This site on an MPN domain-containing protein from Chloroflexota poses a mixed chemical problem. Hydrophobic side chains lie among carboxylates and exposed loop backbone, so a binder has to cover the greasy surface without leaving buried polar groups unpaired.

Target sequence: MSEIDNAFRNIVHKKIIYTVIMKIIIPRLIISKLIEHSLIEDPKECCGYLMGKENEVESIFNCKNIHESPVKRYSVDPLDQISAEKYADENKLDVIAIYHSHTLSQAYPSPTDVSNAVESGWTQPIYVLISLVEKTRPIIRAFNISEDKSVEEVIIEHDGEAYISPTENS

Starting nanobody (VHH): QVQLVETGGGLVQPGGSLKLSCAASGSISNIVLMGWYRQAPGKQRELVATMYTDGSTYSEDSVKGRFTISRDNAKNTVYLQMNSLKPEDTAVYYCNAWVGGAPSIQYWGQGTQVTVSS

Modelled complex:
Amino acid sequence: MSEIDNAFRNIVHKKIIYTVIMKIIIPRLIISKLIEHSLIEDPKECCGYLMGKENEVESIFNCKNIHESPVKRYSVDPLDQISAEKYADENKLDVIAIYHSHTLSQAYPSPTDVSNAVESGWTQPIYVLISLVEKTRPIIRAFNISEDKSVEEVIIEHDGEAYISPTENS
Amino acid sequence: QVQLVETGGGLVQPGGSLKLSCAASGSISNIVLMGWYRQAPGKQRELVATMYTDGSTYSEDSVKGRFTISRDNAKNTVYLQMNSLKPEDTAVYYCNAWVGGAPSIQYWGQGTQVTVSS
């Protein structure tokens, strides 16, 4: 194997090591509104949109869930979808994420969530899920869903301080 | 795919009545909303009346009391009964259906002309 071939292998390996991790920035006040919406609708699933620019969320748009079985499934009310699109256009915002809650299951896309995302062609936005398995400890996770039905987790960052070590004394 | 076929348009005198029909076919099991829009010449398309699968309805204020939306589940057909028609109701009327999802996906019929004139 030539020295040139070895250099290519090292370059490719370094590129793999530096894979960019996707992340979404959600301000704490919007995180609180996500939790509020999920708890108000519980035991029904809530849904809506997160809007902003690039990967930074600036606002939330709550939608009605009009699915006939709303405890386990959701469908965005088409009239709310129209209003959300109008709101985004008027404020020069993009839809960064779509969110919904799971009232009795984990914060992870179900097979139905994945199939719906792919079949609708709506795979560009981030999917934010709120789990209410523990009602006083909501879990919020975010995912990319790709056209091949693969699911990759997206890091959620907020506008607060980074992790603070536990207090050791007092 | 959902296909929508409108019938029942035509010419009617002021104060008259028409009944529009919209039959849905294709992959209709996930339709969550069906209804009617209209577009007058030189104007934007506007919602007239719509019905959710649970039977609840919404109608624009200008047609409340005159237009009634109804549904025949066996035929997958939605109707718009238009009474006390006025010249300003003249427009192309479009059937619209939404398949539920996130996002929901809409489908349109070809439209049917309603003309109210003496």
């Amino acid at each position: 194997m030539s020295e040139i071939d070895n250099a290519f292998r090292n370059i490719v390996h370094k590129k793999i090591i530096y894979t960019v991790i996707m992340k979404i920035i959600i301000p704490r006040l919007i995180i609180s509104k996500l939790i509020e919406h999920s708890l108000i609708e519980d035991p029904k699933e809530c849904c809506g949109y997160l809007m902003g620019k690039e990967n930074e969320v600036e606002s939330i748009f709550n939608c009605k869930n009009i699915h006939e079985s709303p405890v386990k499934r959701y469908s965005v009310d088409p009239l709310d979808q129209i209003s959300a699109e109008k709101y985004a256009d008027e404020n020069k915002l993009d839809v960064i994420a779509i969110y919904h809650s799971h009232t009795l299951s984990q914060a992870y896309p179900s097979p139905t969530d994945v199939s719906n995302a792919v079949e609708s062609g709506w795979t560009q936005p981030i999917y934010v899920l709120i789990s209410l398995v523990e009602k006083t400890r909501p879990i919020i996770r975010a995912f990319n869903i790709s056209e091949d039905k693969s699911v990759e987790e997206v890091i959620i960052e907020h506008d607060g301080e980074a992790y603070i070590s536990p207090t050791e004394n007092s | 795919q959902v296909q929508l076929v409108e019938t029942g348009g035509g010419l009617v005198q002021p104060g008259g009545s028409l009944k529009l029909s919209c039959a849905a076919s294709g992959s209709i099991s996930n339709i969550v909303l069906m209804g009617w829009y209209r577009q007058a010449p030189g104007k934007q398309r506007e919602l007239v009346a719509t019905m959710y699968t649970d039977g609840s309805t919404y109608s624009e204020d200008s047609v409340k009391g005159r237009f009634t939306i109804s549904r025949d589940n066996a035929k997958n057909t939605v109707y718009l009964q238009m009474n006390s028609l006025k010249p300003e109701d003249t427009a192309v009327y479009y059937c619209n259906a939404w398949v539920g999802g996130a996002p929901s996906i809409q489908y349109w019929g070809q439209g049917t002309q309603v003309t109210v004139s003496s």

Numbering is sequential along each chain. All structures and binding effects here come from computation rather than measurement.

Initially, the nanobody's Val32, Leu33, Tyr52 and Trp98 cover a target patch made of Ile66, Pro78, Leu79 and Ile82, while CDR3 residues 101 to 105 reach target Tyr74, Val76, Gln81, Ser120 and Trp122. Each step makes substitutions in the incumbent, the best nanobody so far.

## Step 1: Ser104→Arg

The predicted binding call for Ser104→Arg is a loss. In CDR3, Ser104 hydrogen-bonds to the backbone of target Val76, and its own backbone bonds to target Gln81. Arginine trades these for a salt bridge to target Glu85 and packing against Gln81 and Trp122. The nanobody shifts and its Gly101 loses a backbone bond to target Val76, suggesting that the charge pair cannot pay for unseating the loop.

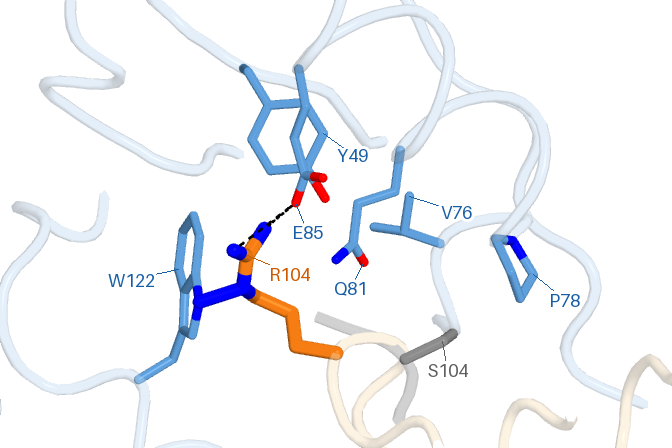
Ser104→Arg near target Val76, Gln81, Glu85 and Trp122, with the old side chain gray, the new one orange and target residues blue. Throughout, dashed lines are the polar contacts of just the one model drawn; the text counts only contacts that most of the models share.

## Step 2: Tyr52→Met/Ser104→Ile

Predicted affinity after Tyr52→Met/Ser104→Ile stands far below the incumbent's. Tyr52, in CDR2, hydrogen-bonds to target Asp77 and lies against Ile66 and Leu79. Both substitutions remove a hydroxyl, a plausible cost, but the variant cannot be placed reliably and their effects cannot be separated.

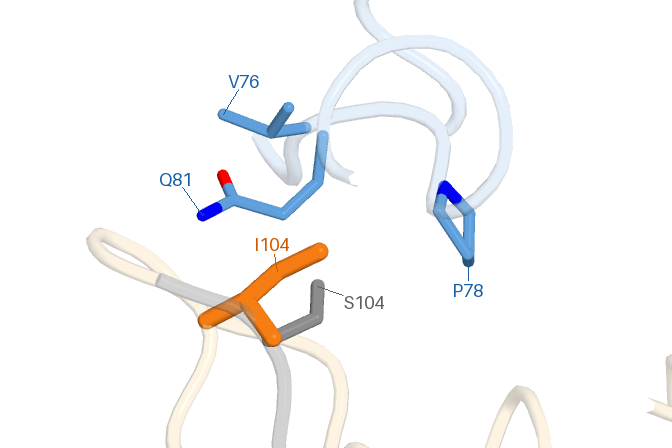
Ser104→Ile beside target Val76, Pro78 and Gln81.

## Step 3: Ser104→Leu

Against the incumbent, Ser104→Leu is computed to be far worse. No dependable binding geometry emerges, but this substitution alone is enough for a large loss. Leucine probably brings too much bulk against the target backbone, and its side chain cannot replace serine's hydrogen bond.

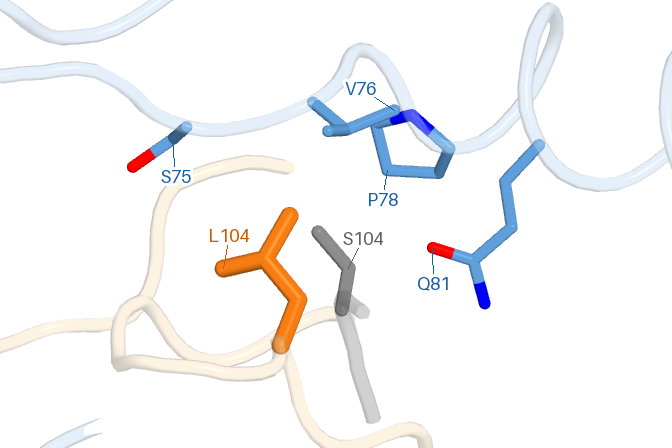
Ser104→Leu laid onto the earlier design's pose, near target Val76, Pro78 and Gln81.

## Step 4: Tyr52→Gln/Trp98→Val/Pro103→Tyr

Modelled binding strength for Tyr52→Gln/Trp98→Val/Pro103→Tyr seems far lower than the incumbent's. The variant gives up aromatic rings that cover target Leu79, Pro78 and Ile82, along with the rigid proline against target Trp122. Its placement is too uncertain to show new contacts or single out a cause.

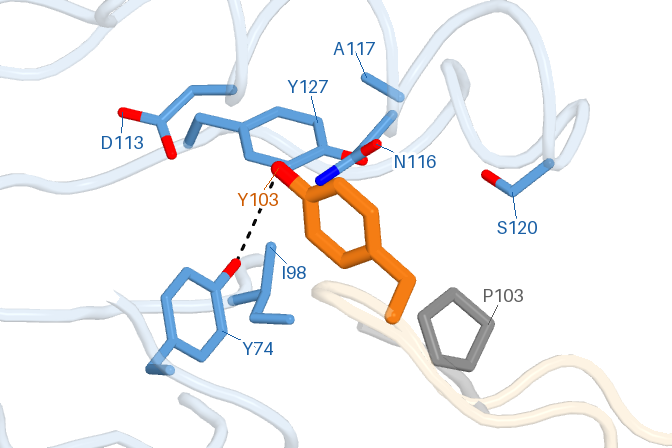
Pro103→Tyr among target Tyr74, Ile98, Asn116, Ser120 and Tyr127.

## Step 5: Trp98→Phe/Gly100→Ala/Ser104→Thr

As a result of Trp98→Phe/Gly100→Ala/Ser104→Thr, predicted affinity decreases. Phenylalanine still covers target Pro78 and Ile82, and alanine, like glycine, only grazes target Ser75. Threonine keeps the bond to target Val76 but loses the backbone bond to Gln81. Its extra methyl may disturb the loop, though that substitution is not isolated here.

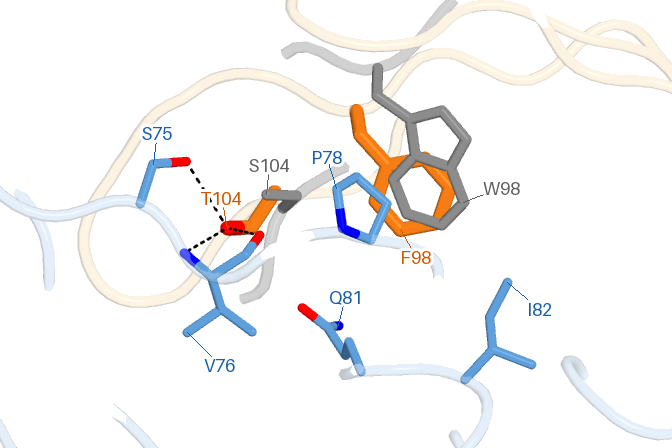
Ser104→Thr and Trp98→Phe with target Val76, Pro78, Gln81 and Ile82.

## Step 6: Leu33→Val

The expected outcome of Leu33→Val is a less stable complex. In CDR1, leucine spans target Pro78 and Leu79, whereas valine reaches only Pro78. The binder's neighboring Val32 also loses touch with that proline. Both side chains are hydrophobic, so reach is the likely difference.

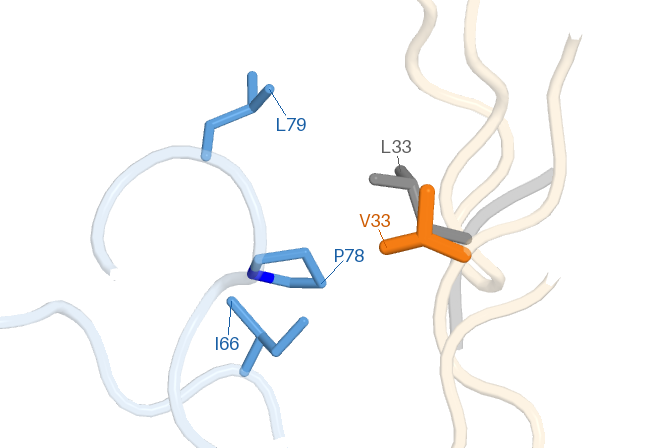
Leu33→Val facing target Ile66, Pro78 and Leu79.

## Step 7: Asn30→Ser/Trp98→Tyr/Ala102→Gly

The computed binding call for Asn30→Ser/Trp98→Tyr/Ala102→Gly is essentially no change. Position 30 has no lasting target contact either way, and tyrosine covers the same residues as tryptophan. Gly102 exchanges packing on target Tyr74 for backbone bonds to Tyr74 and Val76. Binder Gly101 moves its bond from target Val76 to Asn116, and binder Pro103 picks up target Ile98. These trades appear to cancel, and the starting design remains the incumbent.

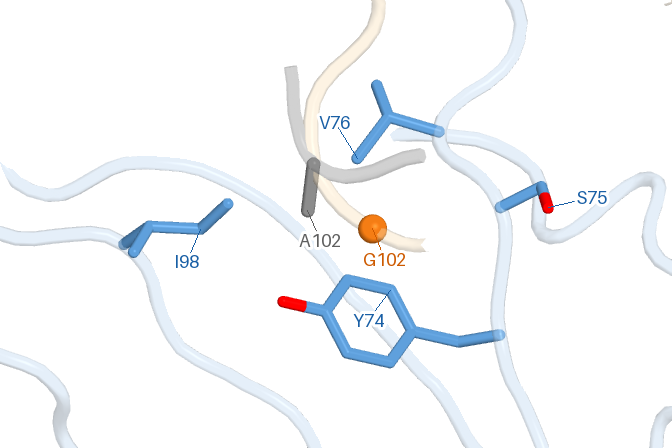
Ala102→Gly alongside target Tyr74, Ser75, Val76 and Ile98.

## Step 8: Trp98→Phe/Gly100→Glu/Gly101→Tyr

Predicted affinity after Trp98→Phe/Gly100→Glu/Gly101→Tyr stands above the incumbent's, so all three carry forward. Phe98 adds target Gln81 to the Pro78 and Ile82 contacts. Glu100 hydrogen-bonds to target Ser75, which glycine hardly reaches. Tyr101 gives up glycine's backbone bond to target Val76 and lies across Asn116, Glu119 and Ser120.

Elsewhere, binder Tyr37, Ala102 and Pro103 gain interactions with target Ile82, Tyr74 and Tyr49, respectively, while some CDR1 packing and the Ser104 bond to target Val76 disappear. Putting side chains on the glycine positions plausibly buries more surface, but the credit belongs to the set.

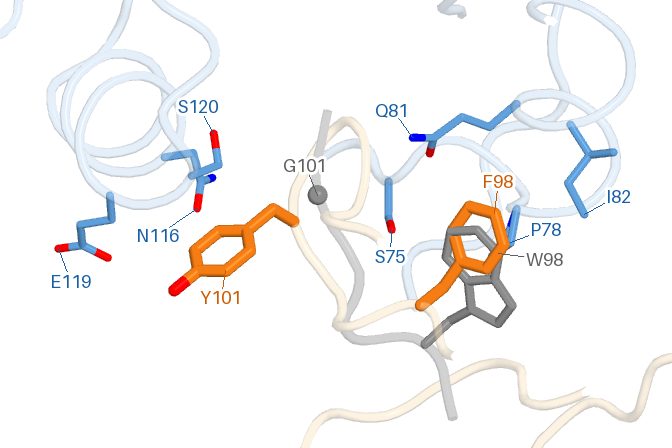
Trp98→Phe and Gly101→Tyr with target Pro78, Gln81, Ile82, Asn116, Glu119 and Ser120.

## Step 9: Tyr58→Gly/Pro103→Leu/Ser104→Ala

Compared with the new incumbent, Tyr58→Gly/Pro103→Leu/Ser104→Ala is predicted to be worse. Glycine removes a CDR2 contact with target Leu79. Leucine keeps proline's hydrophobic partners, target Tyr49, Val76, Ile98 and Trp122, but loses the Gln81 contact and a backbone bond to Trp122. Ala104 retains its backbone bond to target Gln81 and touches Pro78. The nanobody also shifts, so altered loop shape may contribute alongside lost packing.

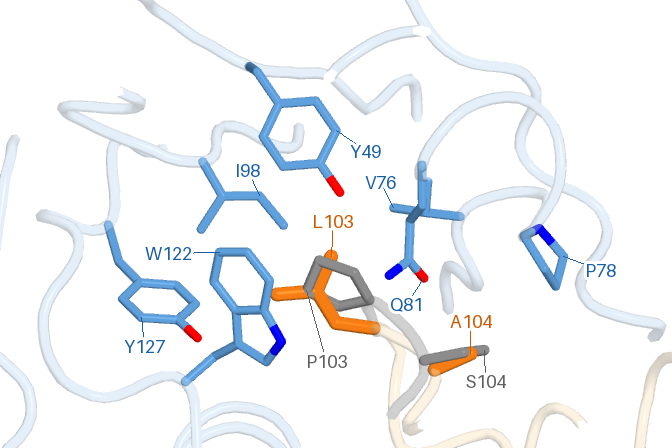
Pro103→Leu and Ser104→Ala among target Tyr49, Val76, Pro78, Gln81, Ile98 and Trp122.

## Step 10: Tyr52→Asn/Tyr101→Leu/Ser104→Gly

Computed binding strength for Tyr52→Asn/Tyr101→Leu/Ser104→Gly looks much lower than the incumbent's. Asn52 loses target Asp77 and only brushes Leu79, Leu101 loses target Asn116, and Gly104 no longer bonds to target Gln81. As the binder moves, its Pro103 leaves target Tyr49 and Val76. Shrinking these side chains together seems to loosen both CDR2 and CDR3.

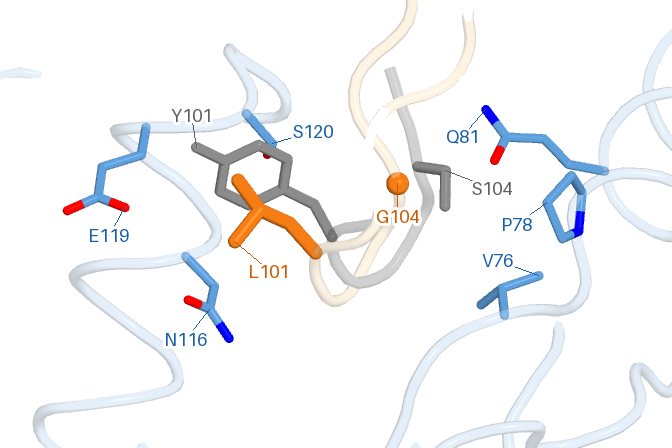
Tyr101→Leu and Ser104→Gly near target Gln81, Asn116, Glu119 and Ser120.

## Step 11: Pro103→Glu

With Pro103→Glu, expected affinity falls sharply. Proline occupies a largely hydrophobic pocket lined by target Tyr49, Val76, Gln81, Ile98 and Trp122. The variant has no reliable bound arrangement, but burying a carboxylate there would probably be costly, as would losing proline's restraint on the backbone.

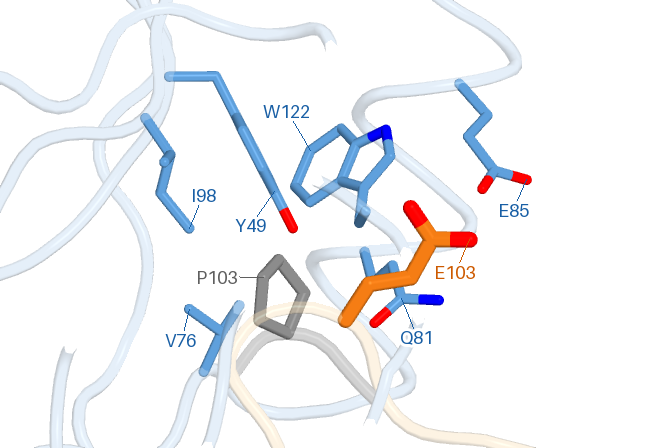
Pro103→Glu with target Tyr49, Val76, Glu85, Ile98 and Trp122.

## Step 12: Thr50→Asp

The modelled outcome of Thr50→Asp is a strongly destabilized complex. Either residue at this CDR2 position only skims target Leu79, so direct contacts do not explain the size of the loss. Elsewhere, binder Tyr37, Phe98 and Ala102 lose interactions with target Ile82, Gln81 and Tyr74, respectively. A poorly solvated charge beside a hydrophobic patch is one possible cause.

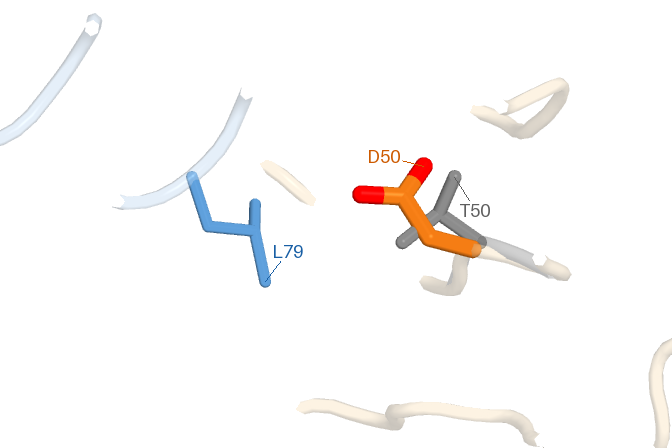
Thr50→Asp near target Leu79, with the old binder laid onto the new pose.

## Step 13: Tyr52→Arg

The predicted binding call for Tyr52→Arg is a gain, making this the incumbent. The hydrogen bond to target Asp77 becomes a salt bridge, while packing on Leu79 persists. Binder Leu33 and Thr50 settle against that leucine as Tyr58 leaves it, and binder Tyr37 loses target Ile82. Arginine likely suits this spot because it offers a positive tip to the carboxylate and an aliphatic stem to the leucine.

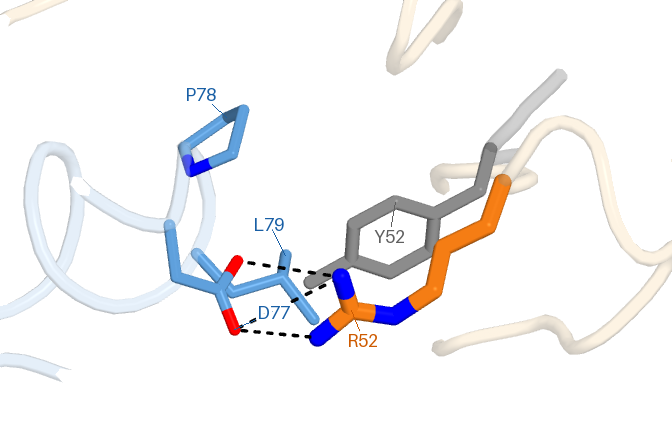
Tyr52→Arg beside target Asp77, Pro78 and Leu79.

## Step 14: Val32→Ile/Ile105→Arg

Computed affinity after Val32→Ile/Ile105→Arg stands above the incumbent's, and both substitutions are kept. Ile32 rests on target Pro78 as valine does. Arg105 preserves the contact with target Ser120 and adds a hydrogen bond to the backbone of Glu119, rather than a salt bridge to its side chain. Binder Ser104 gains a backbone bond to target Trp122. The new bonds point toward CDR3, although Ile32 may contribute.

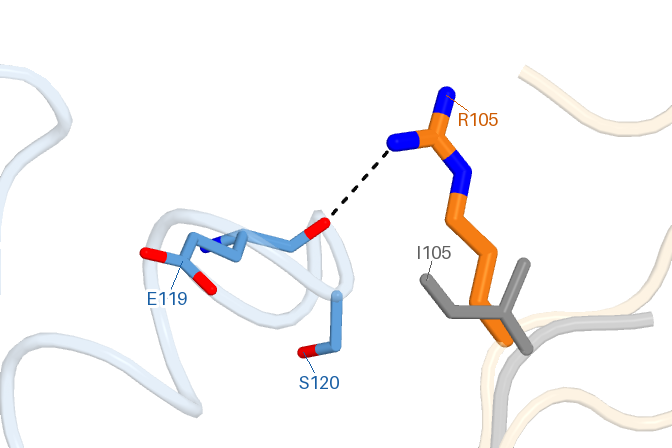
Ile105→Arg next to target Glu119 and Ser120.

## Step 15: Ile32→Val/Ala102→Gly/Arg105→Ile

Set against the incumbent, Ile32→Val/Ala102→Gly/Arg105→Ile comes out worse in the prediction. It reverses the previous step and forfeits the bonds gained there. Gly102 swaps packing on target Tyr74 for a backbone bond to Val76, while binder Glu100 and Tyr101 lose their bonds to target Ser75. The reversions could explain the loss, leaving glycine's own effect unresolved.

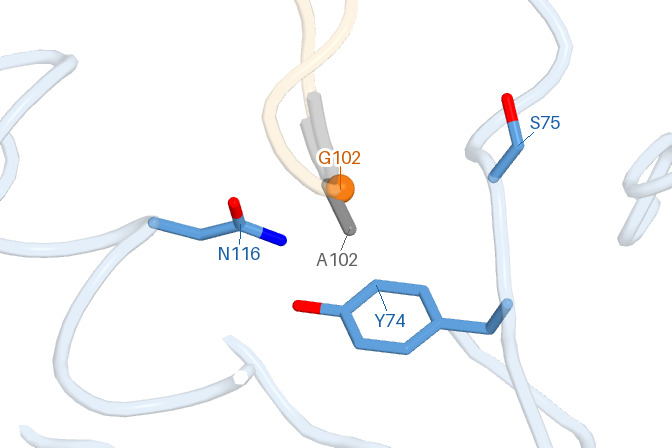
Ala102→Gly with target Tyr74, Ser75 and Asn116.

## Step 16: Phe98→Ile

Predicted binding strength for Phe98→Ile appears far lower than the incumbent's. Isoleucine still meets target Pro78 and Ile82 but misses Gln81. Despite some new contacts elsewhere, binder Tyr101 loses target Ser75 and Asn116, and binder Pro103 moves from target Val76 toward Ser120 and Tyr127. A flat aromatic ring at 98 may therefore help position the rest of CDR3.

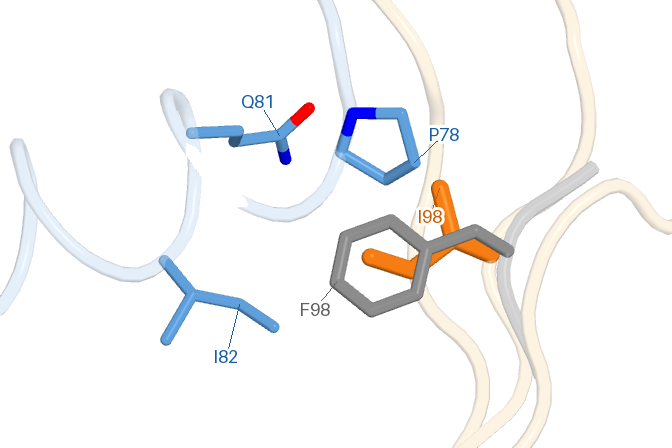
Phe98→Ile against target Pro78, Gln81 and Ile82.

## The resulting design and the site's preferences

The best design overall comes from step 14 and carries Val32→Ile/Tyr52→Arg/Trp98→Phe/Gly100→Glu/Gly101→Tyr/Ile105→Arg. It is predicted to bind far better than the starting nanobody, and its interface is modelled with confidence.

Final sequence: QVQLVETGGGLVQPGGSLKLSCAASGSISNIILMGWYRQAPGKQRELVATMRTDGSTYSEDSVKGRFTISRDNAKNTVYLQMNSLKPEDTAVYYCNAFVEYAPSRQYWGQGTQVTVSS

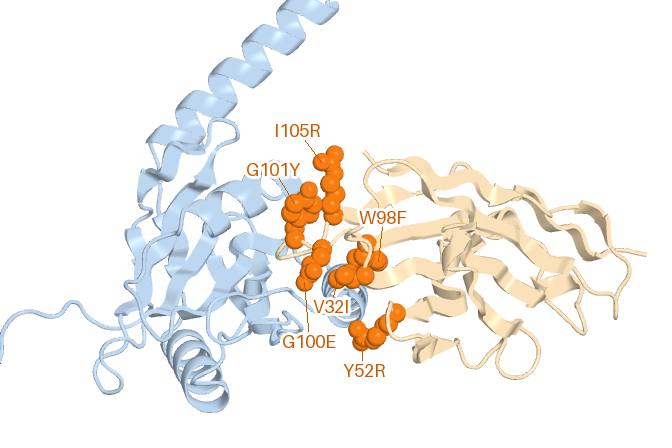
The whole final complex, with the target pale blue, the binder pale orange and side chains that differ from the start as orange spheres.

Around target Pro78, Leu79 and Ile82, the predictions favor hydrophobic cover, with leucine's reach at binder position 33 and an aromatic ring at 98. Next to these, they favor arginine at 52 to pair with target Asp77. In CDR3, they favor proline at 103 in the pocket by target Trp122 and a small serine at 104, whose backbone bonds to the target. Binder Glu100, Tyr101 and Arg105 extend the interface to target Ser75 and the helix bearing Glu119, although they, like Ile32, are supported only in combination.

The predictions argue against bulky side chains at 104, negative charge at 50 or 103, a shorter side chain at 33, and a branched aliphatic residue in place of the ring at 98.